Side-chain replacements in a minibinder against a trafficking protein particle subunit

The target is a eumetazoan subunit of the trafficking protein particle (TRAPP) complex, which takes part in vesicle transport.

Target sequence: MAVCVSVIGKENSPLYVWVGSGREELHLHYLAHTGLDVIQEKITSVTKTPGDTRDLYLGLLYATEEYKVFGYTTNTRIKFVIITDAANTTLRDNEIRMMFRRLHSLYTNVVCNPFYIPGHQISSREFDKGVAALVAGN

Starting binder, 69 residues: SEKEQLKLAIRLVRKFYEGEISEEEADRFLKKYVKSSLARYFADVAKILIDNNGYTIEEAEELFKKFYN

Here is the predicted structure of the unmutated complex.
Amino acid sequence: MAVCVSVIGKENSPLYVWVGSGREELHLHYLAHTGLDVIQEKITSVTKTPGDTRDLYLGLLYATEEYKVFGYTTNTRIKFVIITDAANTTLRDNEIRMMFRRLHSLYTNVVCNPFYIPGHQISSREFDKGVAALVAGN
Amino acid sequence: SEKEQLKLAIRLVRKFYEGEISEEEADRFLKKYVKSSLARYFADVAKILIDNNGYTIEEAEELFKKFYN
């Protein structure tokens, strides 16, 4: 079960955060921030594979006893982080990959709004509803 | 220390919402005086919670108080 979803801008500033009800919110924000270091390392290591249709999904970044932290990056260096319970056996790798693709689609809809200023916080009822559907498994 | 940098970062967020400094001034002060990337990240989370999740500045400060107490 996904317990945290974060959208992080080019300068590693959070643009949107979601944490599941009753979860350790501060701790999950800490884990998302820690994941950014791993994302940066993966981006730097896998620079430029010409001719390959890019897989933006970075997979498992790291895990603790309680959580698994997954990453994704766009070609414009926006990052997504999804955190799941470590004991979760129902969200397999392909399902997490699809969750990121849905999140990317939601983000794309936000940036297509001419009133949205890229790099600013995401404040969109549509985006909120999309994230709610995403974490509910819809 | 990490804790003292978080306290400074949250104080800057409060000054912004109280109108004592502009957003640009707050960003400049955060970059200059708050070296911890975690503290700056948490300051931005606090702003999101206030702007989009209905938190007061006091509620946001209380959330982060557990980290530095």
């Amino acid at each position: 079960m996904a317990v945290c979803v974060s959208v992080i801008g080019k300068e590693n500033s959070p643009l949107y955060v979601w944490v599941g009800s009753g979860r350790e919110e501060l701790h999950l924000h800490y884990l998302a921030h820690t994941g950014l270091d791993v994302i940066q390392e993966k981006i730097t290591s896998v620079t430029k594979t010409p001719g390959d249709t890019r897989d933006l999904y970075l997979g498992l970044l790291y895990a603790t006893e309680e959580y698994k932290v997954f990453g994704y990056t766009t070609n414009t260096r926006i990052k997504f982080v999804i955190i799941t319970d470590a004991a979760n056996t129902t969200l397999r790798d392909n399902e997490i990959r699809m969750m990121f693709r849905r999140l990317h689609s939601l983000y794309t809809n936000v940036v297509c709004n001419p009133f949205y200023i890229p790099g600013h916080q995401i404040s969109s009822r549509e985006f909120d509803k999309g994230v709610a559907a995403l974490v509910a498994g819809n | 220390s990490e804790k003292e940098q978080l306290k400074l970062a949250i104080r800057l967020v409060r000054k912004f919402y109280e109108g004592e400094i502009s957003e640009e001034e707050a960003d400049r002060f955060l970059k200059k005086y708050v070296k911890s990337s975690l503290a700056r990240y948490f300051a931005d989370v606090a702003k999101i919670l206030i702007d989009n999740n209905g938190y007061t500045i006091e509620e946001a400060e209380e959330l982060f108080k557990k980290f530095y107490n």

The site on the target combines a helix face (Glu25, Leu26, His29, Tyr30, His33, Leu36), a loop and strand running from Glu11 to Val17, and a second loop around Gln121. The binder meets it mainly with helix 3, supported by helix 4. All structures and binding outcomes here come from computation, not measurement.

Each variant is made from the parent, the best design so far, and compared with it. Replacements are always in the binder.

How does a variant with Ile48Val, Leu49Phe and Asp51Lys, all in helix 3, fare?

Result: It scores far below the parent and has no reliable binding pose. In the parent, Ile48 rests against target Pro14, Leu15, Val17 and Gln121, Asp51 hydrogen-bonds to that same glutamine, and Leu49 only grazes target Val17 and Glu25. Trimming the isoleucine, reversing the charge or crowding in a ring could each be responsible.

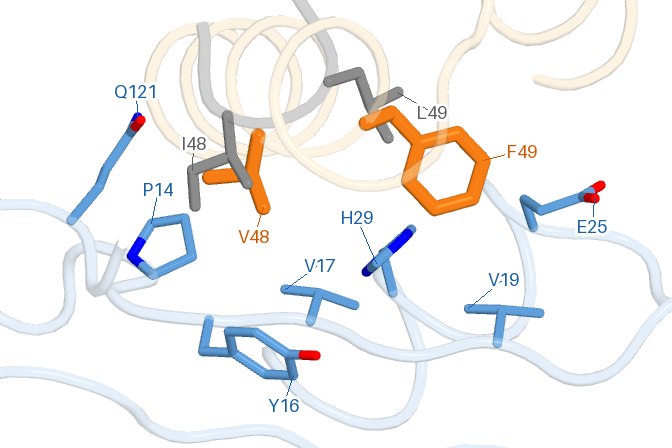
Ile48Val and Leu49Phe, with old side chains in gray, new ones in orange and target residues including Pro14, Val17, Glu25 and Gln121 in blue. These views use one predicted model apiece and draw its polar contacts as dashes; some don't hold up in repeat predictions, and the text doesn't count them.

What happens with Tyr41Val and Phe42Gly in helix 3?

Result: The score falls far below the parent's, and the binder cannot be placed with confidence. Tyr41 covers target Pro14, His33 and Leu36 in the parent, while Phe42 covers target Leu26, His29 and Tyr30. Removing both rings probably sacrifices much buried surface, and glycine also tends to weaken helices.

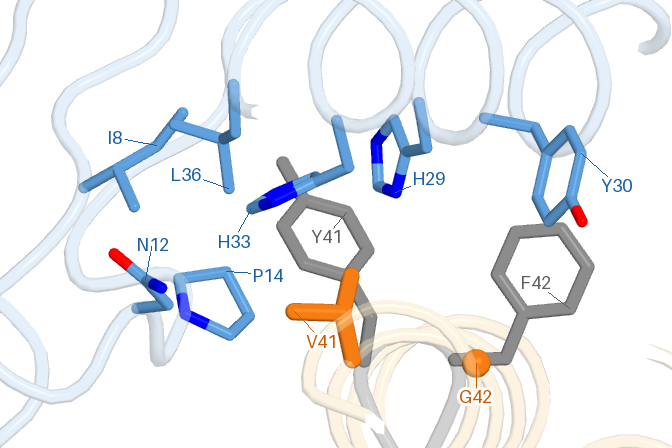
Tyr41Val and Phe42Gly with target Pro14, His29, Tyr30, His33 and Leu36.

How do Val45Leu and Asn52Gln, also in helix 3, compare?

Result: This variant scores above the parent and takes its place. Val45 touches target Pro14 and His29, whereas leucine keeps the histidine and reaches target Val17, which binder Ile48 gives up. Gln52 retains the hydrogen bond to target Gln121 but now leans on target Ser123 instead of bonding to it. Binder Phe67 also gains target Tyr30. The longer side chains may fill the interface better, though neither is tested alone.

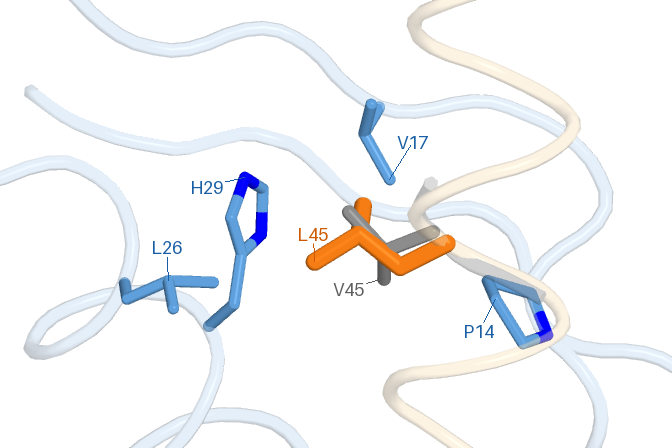
Val45Leu with target Pro14, Val17, Leu26 and His29.

What follows from Leu38Val, Phe42Tyr and Asp51Leu along helix 3?

Result: The variant lands far below the parent, without a dependable pose. Valine shortens a side chain that lies against target Tyr30 and His33, and tyrosine adds a hydroxyl to the ring facing target Leu26, His29 and Tyr30. Leucine cannot make Asp51's hydrogen bond to target Gln121. Any of these may contribute.

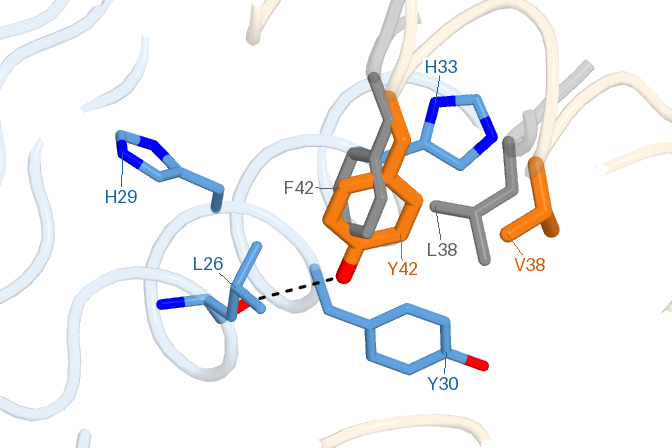
Phe42Tyr and Leu38Val with target Leu26, His29, Tyr30 and His33.

Where does the helix 3 pair Phe42Leu and Ile48His score?

Result: It scores far below the parent, and its placement is uncertain. Leucine offers the target helix less surface than Phe42 does. Histidine puts a polar ring where Ile48 meets target Pro14, Leu15 and Gln121, a patch that plausibly prefers a branched hydrocarbon.

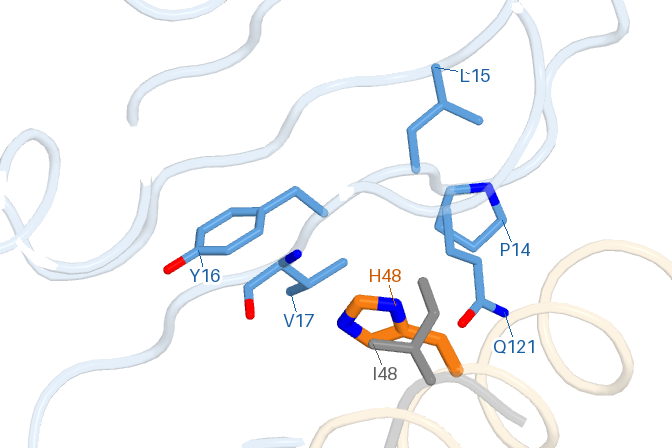
Ile48His with target Pro14, Leu15, Val17 and Gln121.

What is the effect of Ile48Asp in helix 3 with Leu63Phe in helix 4?

Result: The pair scores far below the parent and yields no trustworthy pose. Burying a carboxylate against target Pro14 and Leu15 should be costly, which makes Asp48 the likelier cause. The replacement of Leu63, which touches target Leu26 in this parent, cannot be judged separately.

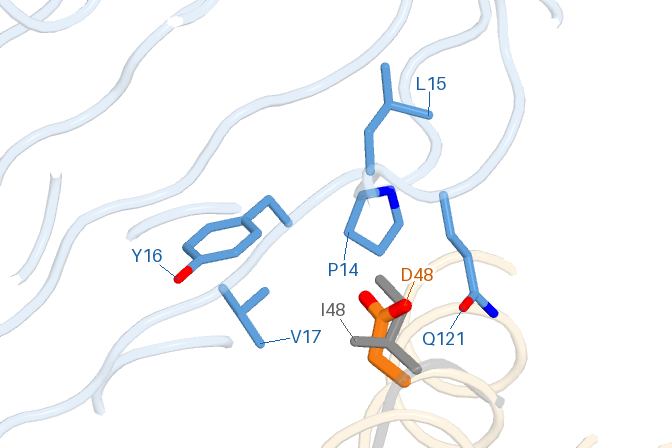
Ile48Asp, overlaid on the parent's pose, with target Pro14, Leu15, Val17 and Gln121.

How does the design respond to Glu18Lys in helix 1 and Phe42Tyr in helix 3?

Result: It drops far below the parent. Position 18 has no lasting target contact with either side chain. Tyr42 keeps target Leu26 but loses target His29 and Tyr30, suggesting that the hydroxyl disturbs how the ring sits. An indirect effect of the charge reversal remains possible.

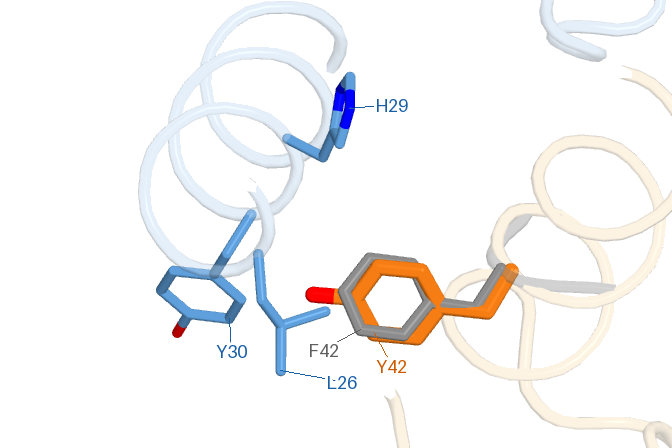
Phe42Tyr with target Leu26, His29 and Tyr30.

What about Lys31Leu in helix 2 together with Ile48His?

Result: The score is far below the parent's, with no settled pose. Lys31 makes no consistent target contact in this parent, so suspicion falls on the loss of Ile48 from target Pro14, Leu15 and Gln121. The earlier His48 variant supports that reading.

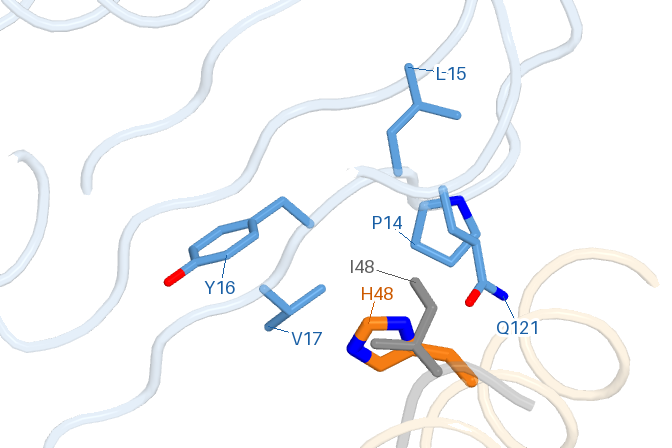
Ile48His beside target Pro14, Leu15, Tyr16 and Gln121.

How does Phe42Tyr fare when paired with Ile48Met?

Result: This variant scores far below the parent and cannot be reliably positioned. Methionine is nonpolar, but its flexible chain may fit target Pro14 and Leu15 less snugly than isoleucine. Because Tyr42 already appears in other poorly scoring variants, the case against methionine itself is weak.

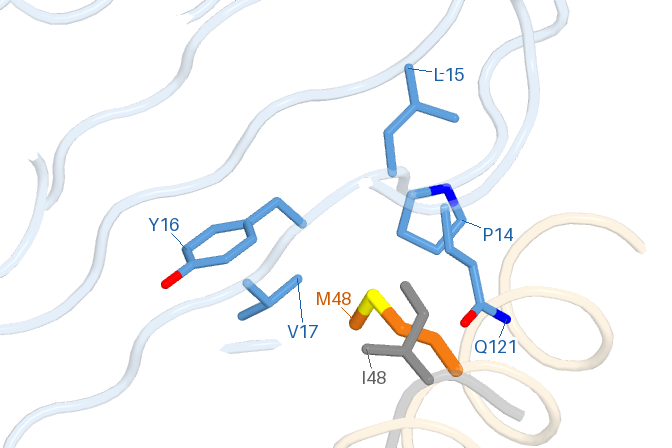
Ile48Met with target Pro14, Leu15, Val17 and Gln121.

What comes of Tyr41His in helix 3 with Leu63Tyr and Phe64Asn in helix 4?

Result: Together they score far below the parent, leaving no clear pose. Histidine supplies a smaller ring where Tyr41 spans target Pro14, His33 and Leu36. Binder Leu63 and Phe64 both touch target Leu26 in the parent, and more polar replacements probably suit that leucine poorly.

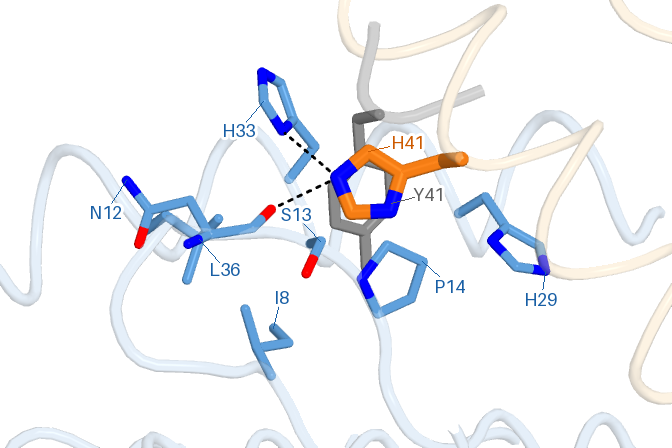
Tyr41His with target Pro14, His29, His33 and Leu36.

Where do Asp44Leu and Lys47Tyr in helix 3 leave the design?

Result: They leave it far below the parent. Leu44 keeps the aspartate's contact with target Pro14 and also lies against target Ser13, while position 47 only brushes target Gln121 before and after. These contacts do not explain the drop.

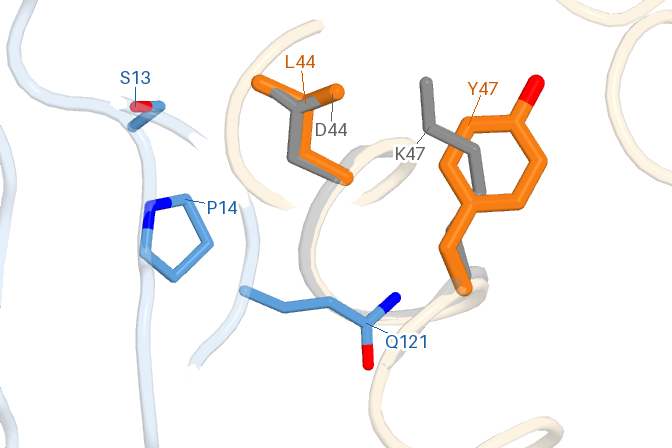
Asp44Leu and Lys47Tyr with target Ser13, Pro14 and Gln121.

What happens with Leu12Tyr in helix 1, Ala26Val in helix 2 and Leu63Phe in helix 4?

Result: The variant scores above the parent, and all three replacements carry forward. Where Leu63 touches target Leu26, the broader phenylalanine covers target Glu25 as well, although binder Tyr55 loses its hydrogen bond to that glutamate. Binder positions 12 and 26 have no steady contact with the target but could act through the fold. Phe63 is tolerated here, which points again to Asp48 in the earlier pairing.

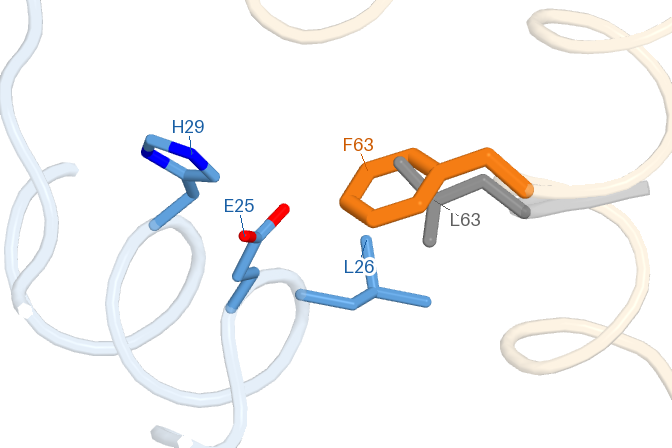
Leu63Phe with target Glu25, Leu26 and His29.

How do Ile57Val and Lys65Met in helix 4 compare?

Result: They score above the parent and are both kept. Neither position holds a target contact before or after. Elsewhere, Leu45 gains target Pro14, Asp44 trades its hydrogen bond to target Ser13 for packing, and Phe42 loses target His29 and Tyr30. The helices may have shifted a little, but the contacts give no clear reason for the gain.

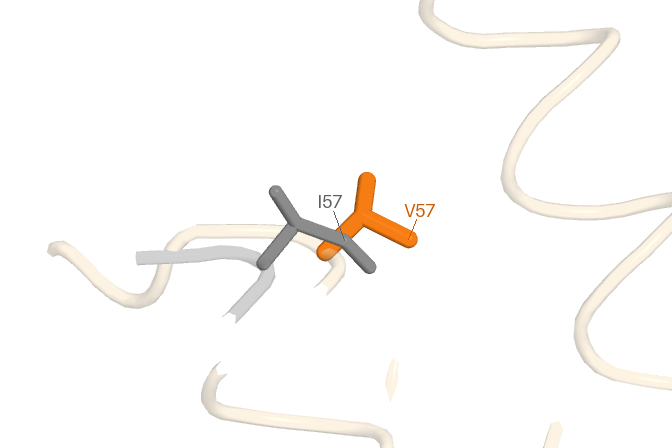
Ile57Val, with no target residue near enough to be drawn.

What is the effect of Glu23Asn and Lys31Arg in helix 2 with Tyr41Leu in helix 3?

Result: The score sinks far below the parent's, and no convincing pose emerges. In this parent, Glu23 skims target His120 and Lys31 forms a salt bridge with target Glu11. Arginine preserves the positive charge, so the likelier problem is removing the Tyr41 ring from target Pro14, His33 and Leu36.

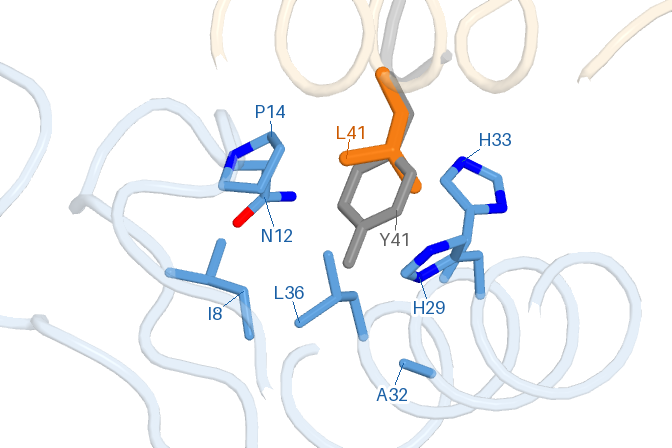
Tyr41Leu, overlaid on the parent's pose, with target Pro14, His33 and Leu36.

What follows from Asp44Tyr in helix 3 and Asn53Arg in the loop after it?

Result: Scoring above the parent, this variant becomes the new one. Tyr44 meets target Ser13 and Pro14 as the aspartate does, and aromatic rings generally pack well against proline. Asn53 has no stable target contact, whereas Arg53 hydrogen-bonds to the backbone of target Val17 and forms a salt bridge with target Glu25. Either replacement, or both, could improve predicted binding.

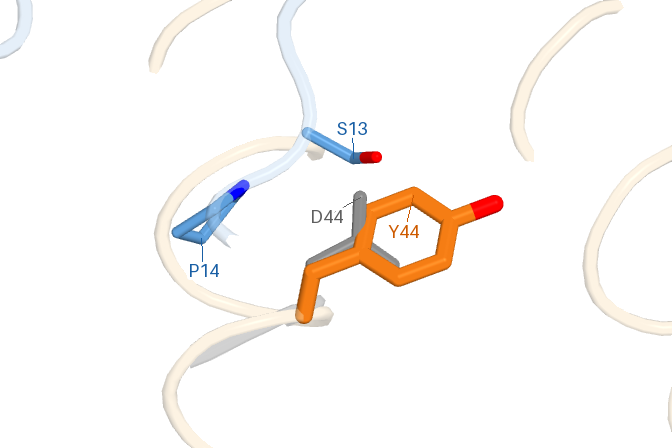
Asp44Tyr with target Ser13 and Pro14.

How does a variant with Phe42Leu in helix 3 and Phe63His in helix 4 fare?

Result: It scores below the parent. Both phenylalanines press on target Leu26, with Phe63 also covering target Glu25. His63 hardly reaches either, and Leu42 only grazes target His29. Weaker packing around the target leucine probably outweighs the contact that binder Gln52 gains with target Ser123.

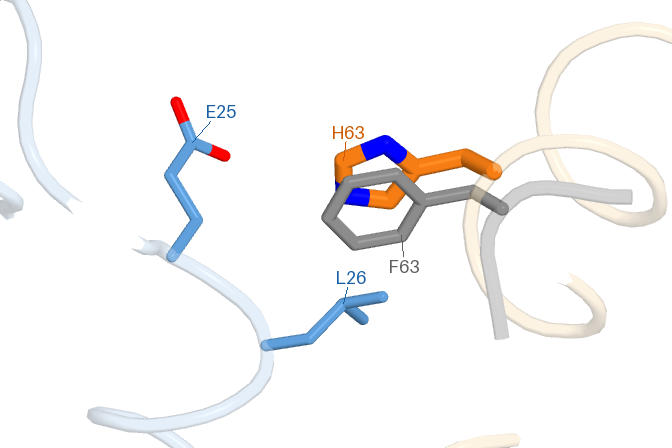
Phe63His with target Glu25 and Leu26.

What comes of Tyr44Asp and Leu45Val, which restore two starting residues in helix 3?

Result: The variant comes in below the parent. Val45 keeps the leucine's contacts with target Pro14, Val17 and His29, and binder Phe42 regains target His29 and Tyr30. Asp44 still touches target Pro14 but no longer packs against target Ser13, so losing the ring may be the main cost.

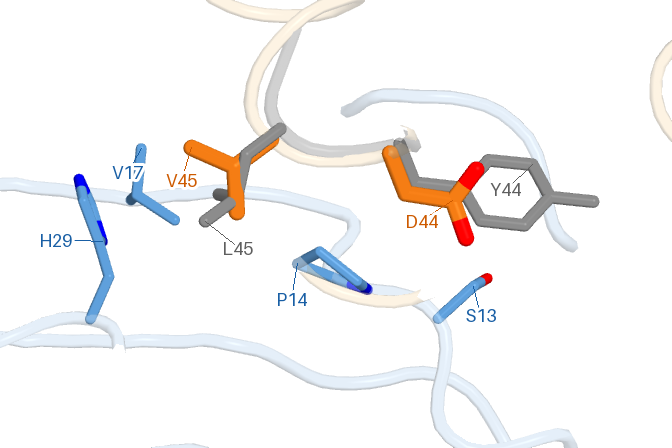
Leu45Val and Tyr44Asp with target Ser13, Pro14, Val17 and His29.

Where do Tyr44Trp and Leu45Val in helix 3, with Lys66Ala in helix 4, score?

Result: They score about level with the parent, which stays. Trp44 covers target Ser13 and Pro14 as tyrosine does, Val45 loses target Val17, and position 66 remains at the fringe of target Leu26. Binder Phe42 moves from target Leu26 to His29 and Tyr30, and binder Phe64 gains target His29. Set beside the preceding variant, this suggests that a ring at 44 matters more than the choice of leucine or valine at 45, though Lys66Ala clouds the comparison.

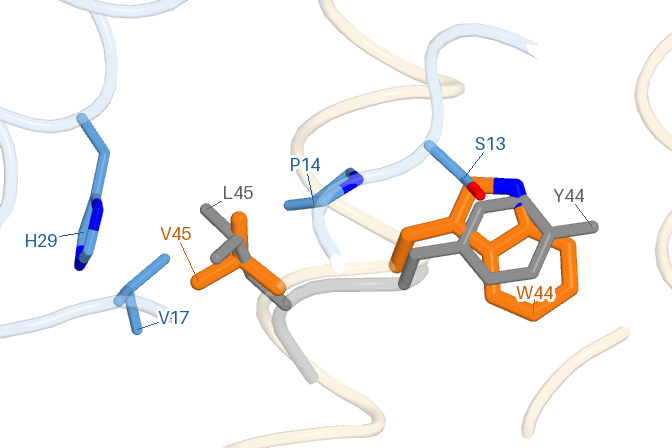
Leu45Val and Tyr44Trp with target Ser13, Pro14, Val17 and His29.

The best design overall carries Leu12Tyr, Ala26Val, Asp44Tyr, Val45Leu, Asn52Gln, Asn53Arg, Ile57Val, Leu63Phe and Lys65Met. It scores far above the starting design, and its interface is predicted with confidence.

Final sequence: SEKEQLKLAIRYVRKFYEGEISEEEVDRFLKKYVKSSLARYFAYLAKILIDQRGYTVEEAEEFFMKFYN

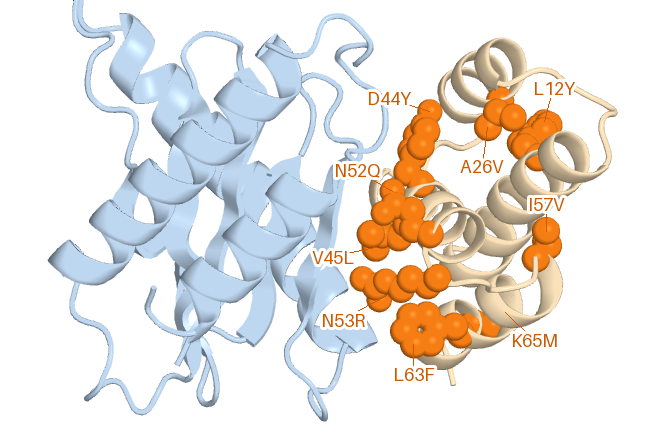
The whole final complex, with the target in pale blue, the binder in pale orange and side chains that differ from the start as orange spheres.

Against this target, the predictions favor a largely nonpolar face on binder helix 3. That means Tyr41 against target Pro14, His33 and Leu36, Phe42 against target Leu26, and Ile48 against target Pro14, Leu15 and Gln121. They also favor tyrosine or tryptophan at binder position 44, leucine or perhaps valine at 45, and phenylalanines at 63, 64 and 67 around target Leu26. Binder Ser37 and Leu38 hold target His33.

At the edges, the favored design offers polar partners: Asp51 and Gln52 for target Gln121, Arg53 for target Glu25 and the Val17 backbone, and Lys31 for target Glu11.

The predictions disfavor smaller side chains at binder positions 41 and 42, a hydroxyl on the ring at 42, polar or charged residues at 48, and more polar residues at 63 and 64. Even valine and methionine at 48 appear only in low-scoring variants. Since every variant combines replacements, these preferences are inferences, best supported for keeping Tyr41, Phe42 and Ile48.